Researcher: The surface this binder covers is a patch of strands and loops on a macro domain-containing protein, where a proline and a tyrosine lie among charged side chains. The binder is a helical miniprotein of 82 residues.

The target sequence is: MSEISYVRGDATAPSVKGVKMIAHVCNDLGGWGKGFVLAVSRRWPQPEAAYRAWHRDRAANDFGLGAVQFVQVEPYVWVANMIGQHGMKTGSKGAPVRYEAIGTALGRVADRAAELEASVHLPRIGCGLAGGTWSRVEPLISDRLTRRGIPVTVYDHGDTA

The starting binder is: MSAFDAALASGDPEAIFRAYIDIFRNRGDTARADRHQQILDQFGKEAAAEFLENAFDPHGSGILTPDQQRRLRRLIERRRRQ

Backbone model:
């Protein structure tokens, strides 16, 4: 049973060989303007474009909490847009994070990663602007990904130590 | 001399990638052959360059001989310096 690897670095630039899947949490309102999504857009325009089209056409597709959109950005690099937060700001019903939706989405990420024989690369999803806590997210990653033998690396931004 | 050996000698990434796909196909691993072929069809010459630089793991497949692996690794290293 593999464990989550924690490194300091850029989740949009994994260094391992093989197929790589970068998974991150998106809101359910069609917004793509703050947080990790900007780092994704600086590297590749396709995930933002695909997310905006997915939301725009949502009456006829599966856009919503727990859903995942897979976007191949390079021959061996995929981005997974996971709908795991409701709204973009803390409101009267609490923080935007939705742990159940993240768990569902991670299960779908696991299925695709197994099919592609991909490793999965994540920022601290559900935290920061989404208002979640890592102690609630980490078990979901273990349960859906590492328990299934999928290699997972979580990336911390920032300075050393 | 095998087709893969000839492709290695050419140094042409696309020739090498096509020969690599053919190894899987000739062994009946159509799933891996088709997946790599689909990447080549979709991304063209970029796929061949990415194959050499990032995605190819000679140890992981077991499909290449030790000599082929060494020659391929040397080619990858030379291309990174350019």
């Amino acid at each position: 049973m593999s464990e989550i690897s924690y490194v300091r670095g850029d989740a949009t630039a994994p260094s391992v060989k093989g197929v790589k899947m970068i998974a991150h949490v998106c809101n359910d309102l069609g917004g793509w303007g703050k947080g990790f999504v900007l780092a994704v857009s600086r590297r590749w325009p396709q995930p933002e474009a695909a997310y905006r089209a997915w939301h725009r056409d949502r009456a006829a597709n599966d856009f919503g909490l727990g859903a995942v959109q897979f976007v191949q950005v390079e021959p061996y690099v995929w981005v997974a847009n996971m709908i795991g937060q409701h709204g973009m700001k803390t409101g009267s019903k609490g923080a935007p994070v939705r742990y159940e939706a993240i768990g569902t989405a991670l299960g779908r990420v696991a299925d695709r990663a197994a099919e592609l024989e991909a490793s999965v690369h994540l920022p601290r999803i559900g935290c920061g602007l989404a208002g979640g806590t890592w102690s609630r997210v980490e078990p979901l990653i273990s349960d859906r990904l590492t328990r299934r033998g999928i290699p997972v690396t979580v990336y911390d931004h920032g300075d050393t130590a | 001399m095998s087709a893969f050996d000839a492709a290695l000698a050419s140094g042409d990434p696309e020739a090498i990638f096509r020969a690599y796909i053919d190894i899987f196909r000739n062994r009946g691993d159509t799933a891996r052959a088709d997946r790599h072929q689909q990447i080549l069809d979709q991304f063209g010459k970029e796929a061949a360059a990415e194959f050499l630089e990032n995605a190819f793991d000679p140890h992981g497949s077991g499909i290449l001989t030790p000599d082929q692996q060494r020659r391929l690794r040397r080619l990858i290293e030379r291309r990174r310096r350019q």

How do they meet?

Modeller: Binder helices 3 and 4 surround target Pro75 and Tyr76, while binder Arg32 and Arg35 form salt bridges with target Glu117. All structures and binding outcomes here are computed, and none is measured in an assay.

Researcher: What happens with tyrosine in place of binder His36, methionine in place of Phe51 and alanine in place of Glu53?

Modeller: Predicted affinity decreases, and no reliable pose emerges. His36 on helix 3 originally hydrogen-bonds to target Tyr76. On helix 4, Phe51 grazes that ring and Glu53 makes a backbone hydrogen bond with target Lys17. Any of the substitutions could be responsible.

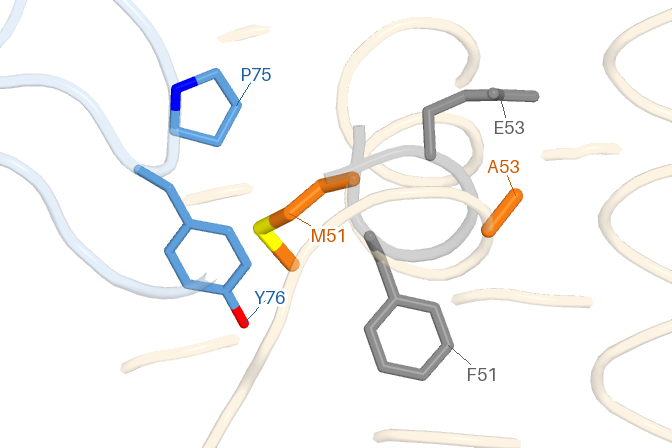
Methionine in place of Phe51 and alanine in place of Glu53, with target Pro75 and Tyr76; old side chains are gray, new ones orange and target residues blue. Throughout, dashed lines are the polar contacts of just the one model drawn; the text counts only contacts that most of the models share.

Researcher: And glutamine in place of Glu50, with aspartate in place of Glu53?

Modeller: Predicted affinity increases, so both helix 4 substitutions carry forward. Gln50 still rests on target Pro75 and Tyr76 but removes a negative charge beside target Glu74, plausibly easing repulsion. Asp53 keeps the backbone bond, and binder Asn54 gains contact with target Tyr76 and a hydrogen bond to target Lys20. Neither substitution can take sole credit.

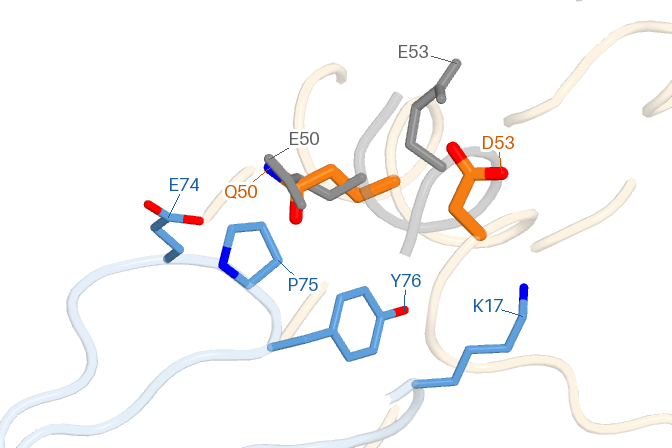
Glutamine in place of Glu50 and aspartate in place of Glu53, with target Lys17, Glu74, Pro75 and Tyr76.

Researcher: On helix 3, what about leucine in place of Ile39 and tyrosine in place of Phe43?

Modeller: Against the best design so far, predicted affinity decreases. Ile39 covers target Pro75 and Tyr76, and Phe43 lies along target Gln72, Glu74 and Pro75. Altered branching or an added hydroxyl may spoil that fit, though the variant cannot be placed with confidence.

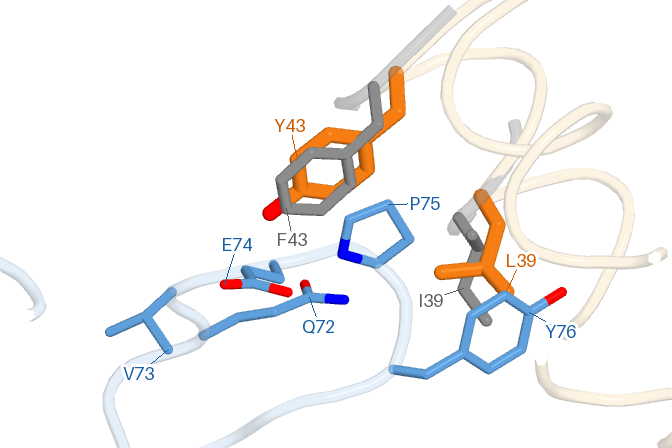
Leucine in place of Ile39 and tyrosine in place of Phe43, with target Gln72 through Tyr76.

Researcher: How about tryptophan in place of Phe43, valine in place of Asn54 and glutamine in place of Phe56?

Modeller: Together they increase predicted affinity, and all are kept. Trp43 lays a larger ring on the same target residues. On helix 4, Val54 gives up hydrogen bonds but nestles against target Gly18 and Tyr76, while Gln56 reaches target Lys17, where Phe56 has no lasting contact. That lysine also gains a salt bridge with binder Asp53 and contact with binder Asp57, and binder Gln50 bonds to the backbone of target Tyr76. A closer overall fit may explain the gain.

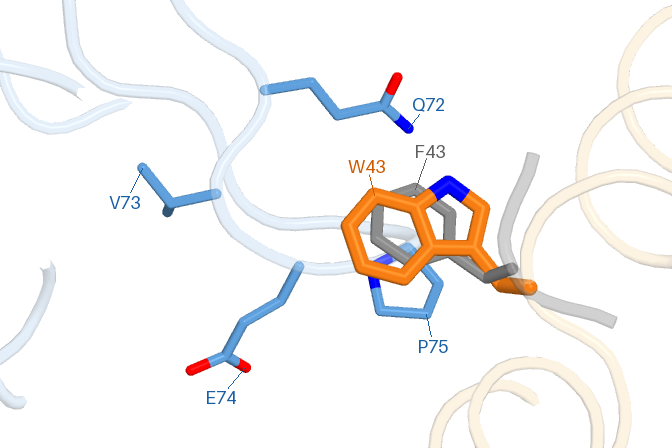
Tryptophan in place of Phe43, with target Gln72 through Pro75.

Researcher: What of leucine in place of Arg35, arginine in place of Glu46 and asparagine in place of Gln50?

Modeller: Predicted affinity decreases sharply, leaving no trustworthy pose. Leucine cannot reproduce the salt bridge to target Glu117, and the shorter asparagine may miss Gln50's hydrogen bonds to target Glu74 and Tyr76. Glu46's contact with target Pro75 is also at stake.

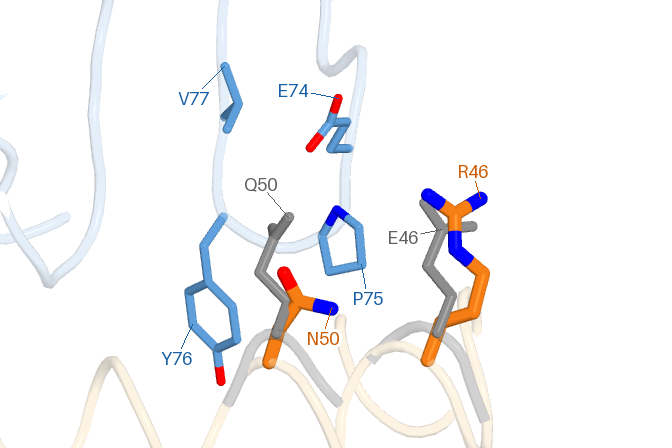
Asparagine in place of Gln50 and arginine in place of Glu46, with target Glu74 through Val77.

Researcher: And glutamate in place of Arg32, alanine in place of Arg35 and isoleucine in place of Asp53?

Modeller: There is a large decrease in predicted affinity, and the pose is uncertain. The likely cause is losing the charges that pair both arginines with target Glu117 and Asp53 with target Lys17. Binder Glu32 might even repel target Glu117.

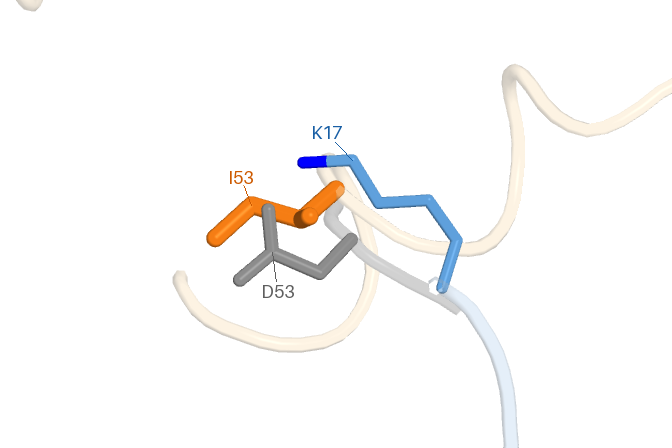
Isoleucine in place of Asp53, overlaid on the earlier pose, with target Lys17.

Researcher: What does glutamate in place of Asp53 do alone?

Modeller: It greatly decreases predicted affinity, with no dependable pose. Asp53 lies against target Lys17 in a salt bridge, and glutamate keeps the charge, so its extra length is the suspect. The starting binder accommodates Glu53, suggesting that this preference depends on the surrounding residues.

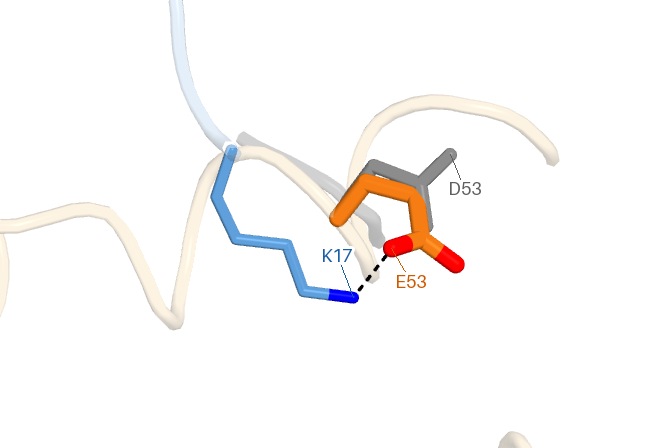
Glutamate in place of Asp53, with target Lys17.

Researcher: In the loop after helix 4, what about arginine in place of His59?

Modeller: Predicted affinity increases, making this the best design so far. Histidine has no persistent target contact, whereas arginine hydrogen-bonds to the backbone of target Glu117 and leans on target Pro151. Its reach appears to extend the interface.

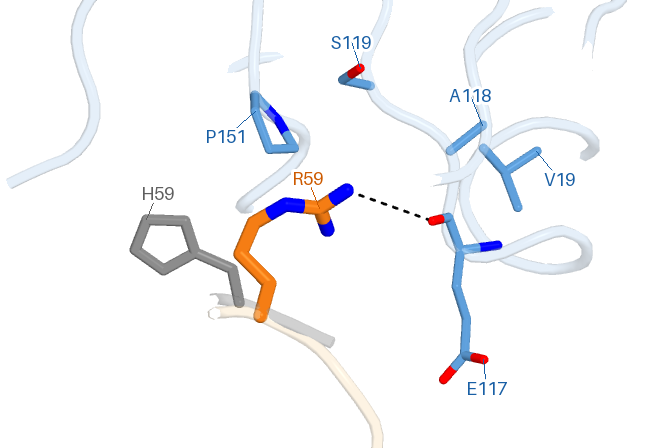
Arginine in place of His59, with target Val19, Glu117 and Pro151.

Researcher: And histidine in place of binder Phe17, with alanine in place of Glu46?

Modeller: Predicted affinity decreases steeply. Phe17 on helix 2 only brushes target Tyr76, while Glu46 on helix 4 meets target Pro75. Lost packing or a disturbed binder core could matter, but no reliable pose is available to distinguish them.

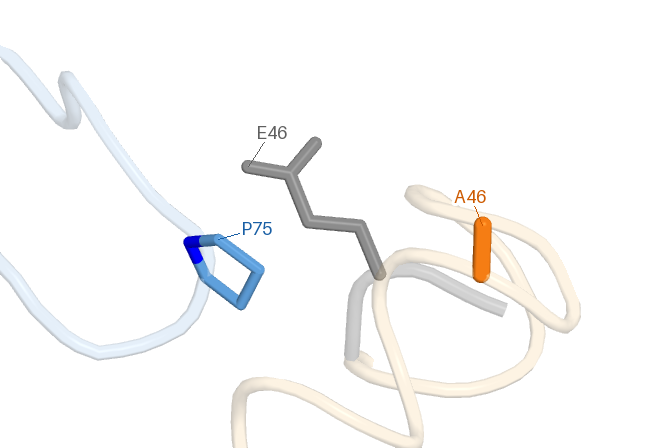
Alanine in place of Glu46, overlaid on the earlier pose, with target Pro75.

Researcher: What follows from lysine in place of Trp43 and glutamine in place of Asp57?

Modeller: A large decrease in predicted affinity, without a convincing pose. Lysine lacks the broad ring covering target Gln72, Glu74 and Pro75, and glutamine removes the loop's negative charge beside target Lys17 and Gly18. Either could be costly.

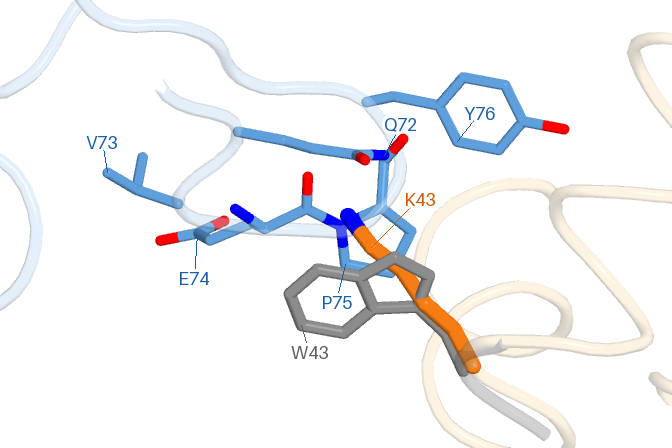
Lysine in place of Trp43, overlaid on the earlier pose, with target Gln72 through Tyr76.

Researcher: On helix 5, how does alanine in place of Arg71 fare?

Modeller: Predicted affinity is essentially unchanged. Neither side chain steadily touches the target, and Arg71 stays.

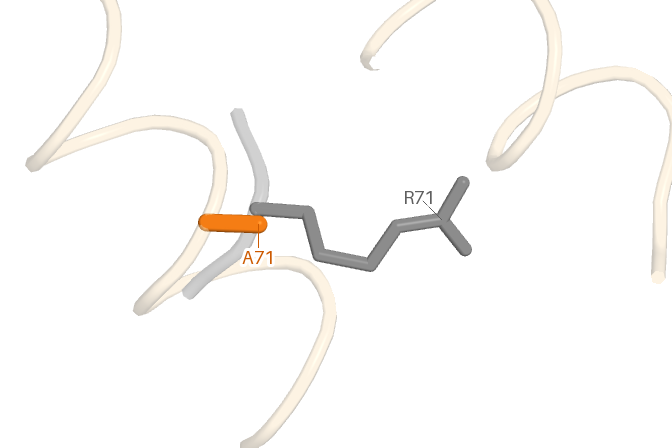
Alanine in place of Arg71, with no target residue near enough to draw.

Researcher: What about glutamate in place of Asp57 and histidine in place of Arg59?

Modeller: That variant decreases predicted affinity greatly. Glu57 keeps contact with target Gly18 but loses target Lys17. His59 merely grazes target Glu117, giving up the hydrogen bond and the contact with target Pro151. Binder Gln50 also loses its bond to the backbone of target Tyr76, suggesting that the disruption spreads beyond the loop.

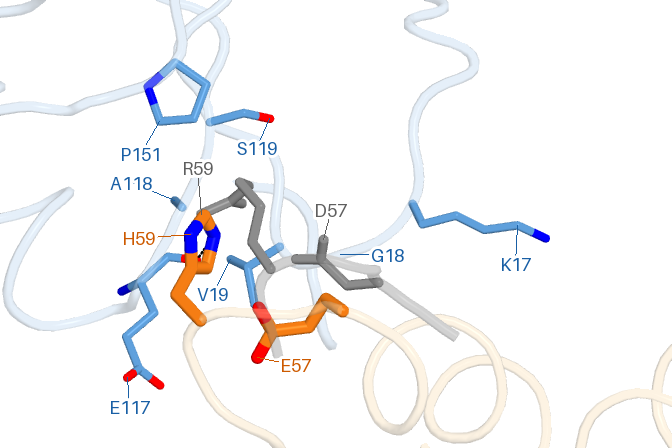
Glutamate in place of Asp57 and histidine in place of Arg59, with target Lys17, Gly18, Glu117 and Pro151.

Researcher: And serine in place of Gln42, with phenylalanine in place of Ala47?

Modeller: Predicted affinity decreases. Ser42 on helix 3 drops a faint contact with target Gln72. Phe47 on helix 4 touches target Glu74 as well as Pro75, and binder Phe17 and Phe51 gain packing on the target, while binder Glu46 leaves target Pro75. These contacts do not readily explain the decrease.

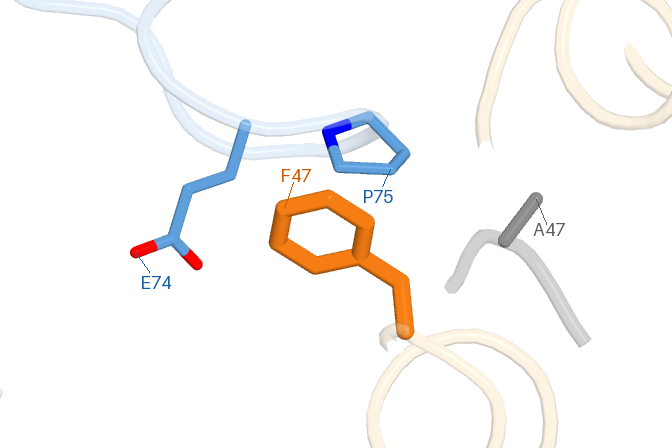
Phenylalanine in place of Ala47, with the old binder overlaid on the new pose beside target Glu74 and Pro75.

Researcher: What of asparagine in place of Arg32, tryptophan in place of Ala47 and valine in place of Gln50?

Modeller: The decrease in predicted affinity is large, and the pose is unresolved. Asparagine cannot form the salt bridge to target Glu117, valine cannot supply Gln50's hydrogen bonds, and tryptophan may crowd target Pro75 where alanine fits.

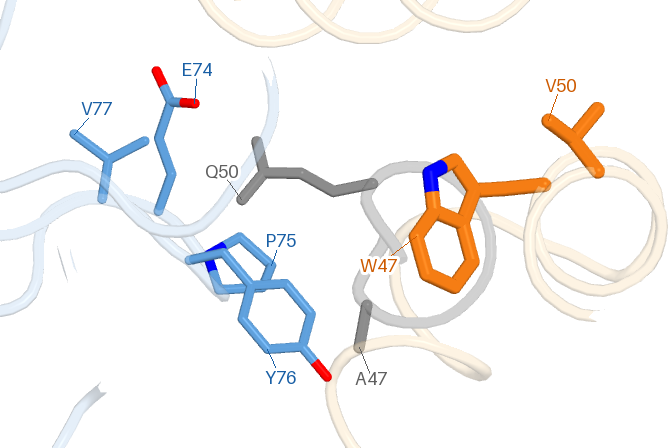
Valine in place of Gln50 and tryptophan in place of Ala47, overlaid on the earlier pose, with target Glu74 through Val77.

Researcher: And asparagine in place of Gly60, with alanine in place of binder Arg73?

Modeller: Predicted affinity increases, and both are kept. Neither the loop position nor the helix 5 position steadily touches the target before or after, so contacts leave this gain unexplained.

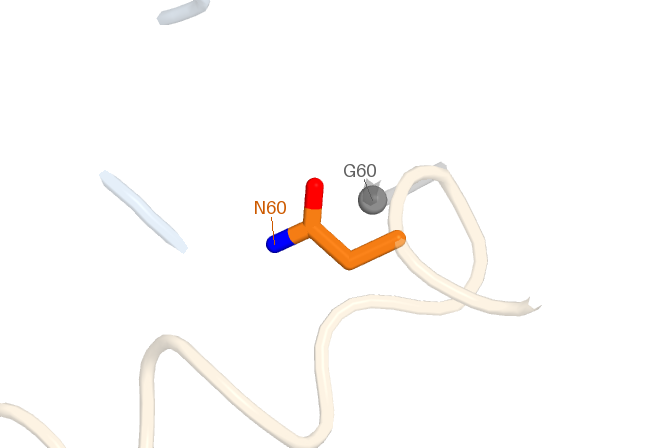
Asparagine in place of Gly60, with no target residue near enough to draw.

Researcher: Which design is best overall?

Modeller: That variant, with predicted affinity far above the start and a confidently modelled interface. It carries Trp43, Gln50, Asp53, Val54, Gln56, Arg59, Asn60 and Ala73.

Its sequence is: MSAFDAALASGDPEAIFRAYIDIFRNRGDTARADRHQQILDQWGKEAAAQFLDVAQDPRNSGILTPDQQRRLARLIERRRRQ

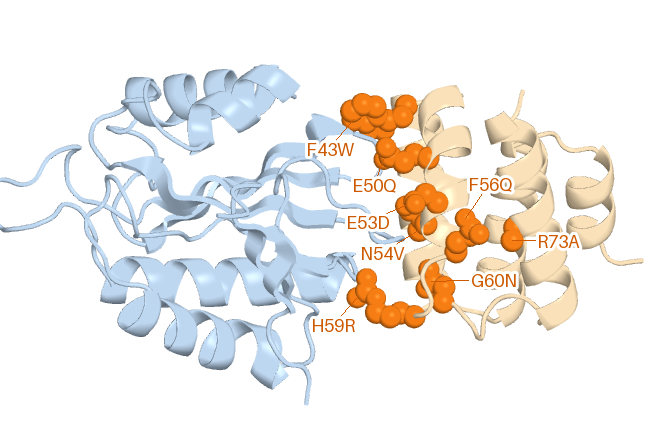
The final complex, with the target pale blue, the binder pale orange and side chains that differ from the start as orange spheres.

Researcher: What does this target want from a binder?

Modeller: The predictions favor close packing around target Pro75 and Tyr76, from binder His36, Ile39, a broad ring at 43, Glu46, a small residue at 47 and a neutral, hydrogen-bonding glutamine at 50. Near target Glu117, they favor binder arginines: salt bridges from 32 and 35, and a bond to the backbone from 59. Along target Lys17 through Lys20, they favor binder Val54, Gln56, Asp57 and the short acid Asp53, whose final salt bridge is with target Lys20.

Only the preferences at 53 and 59 rest on single substitutions; the others are inferred from contacts and grouped changes. The predictions argue against removing those arginines, lengthening the aspartates, or assuming that more bulk near target Pro75 means a better fit.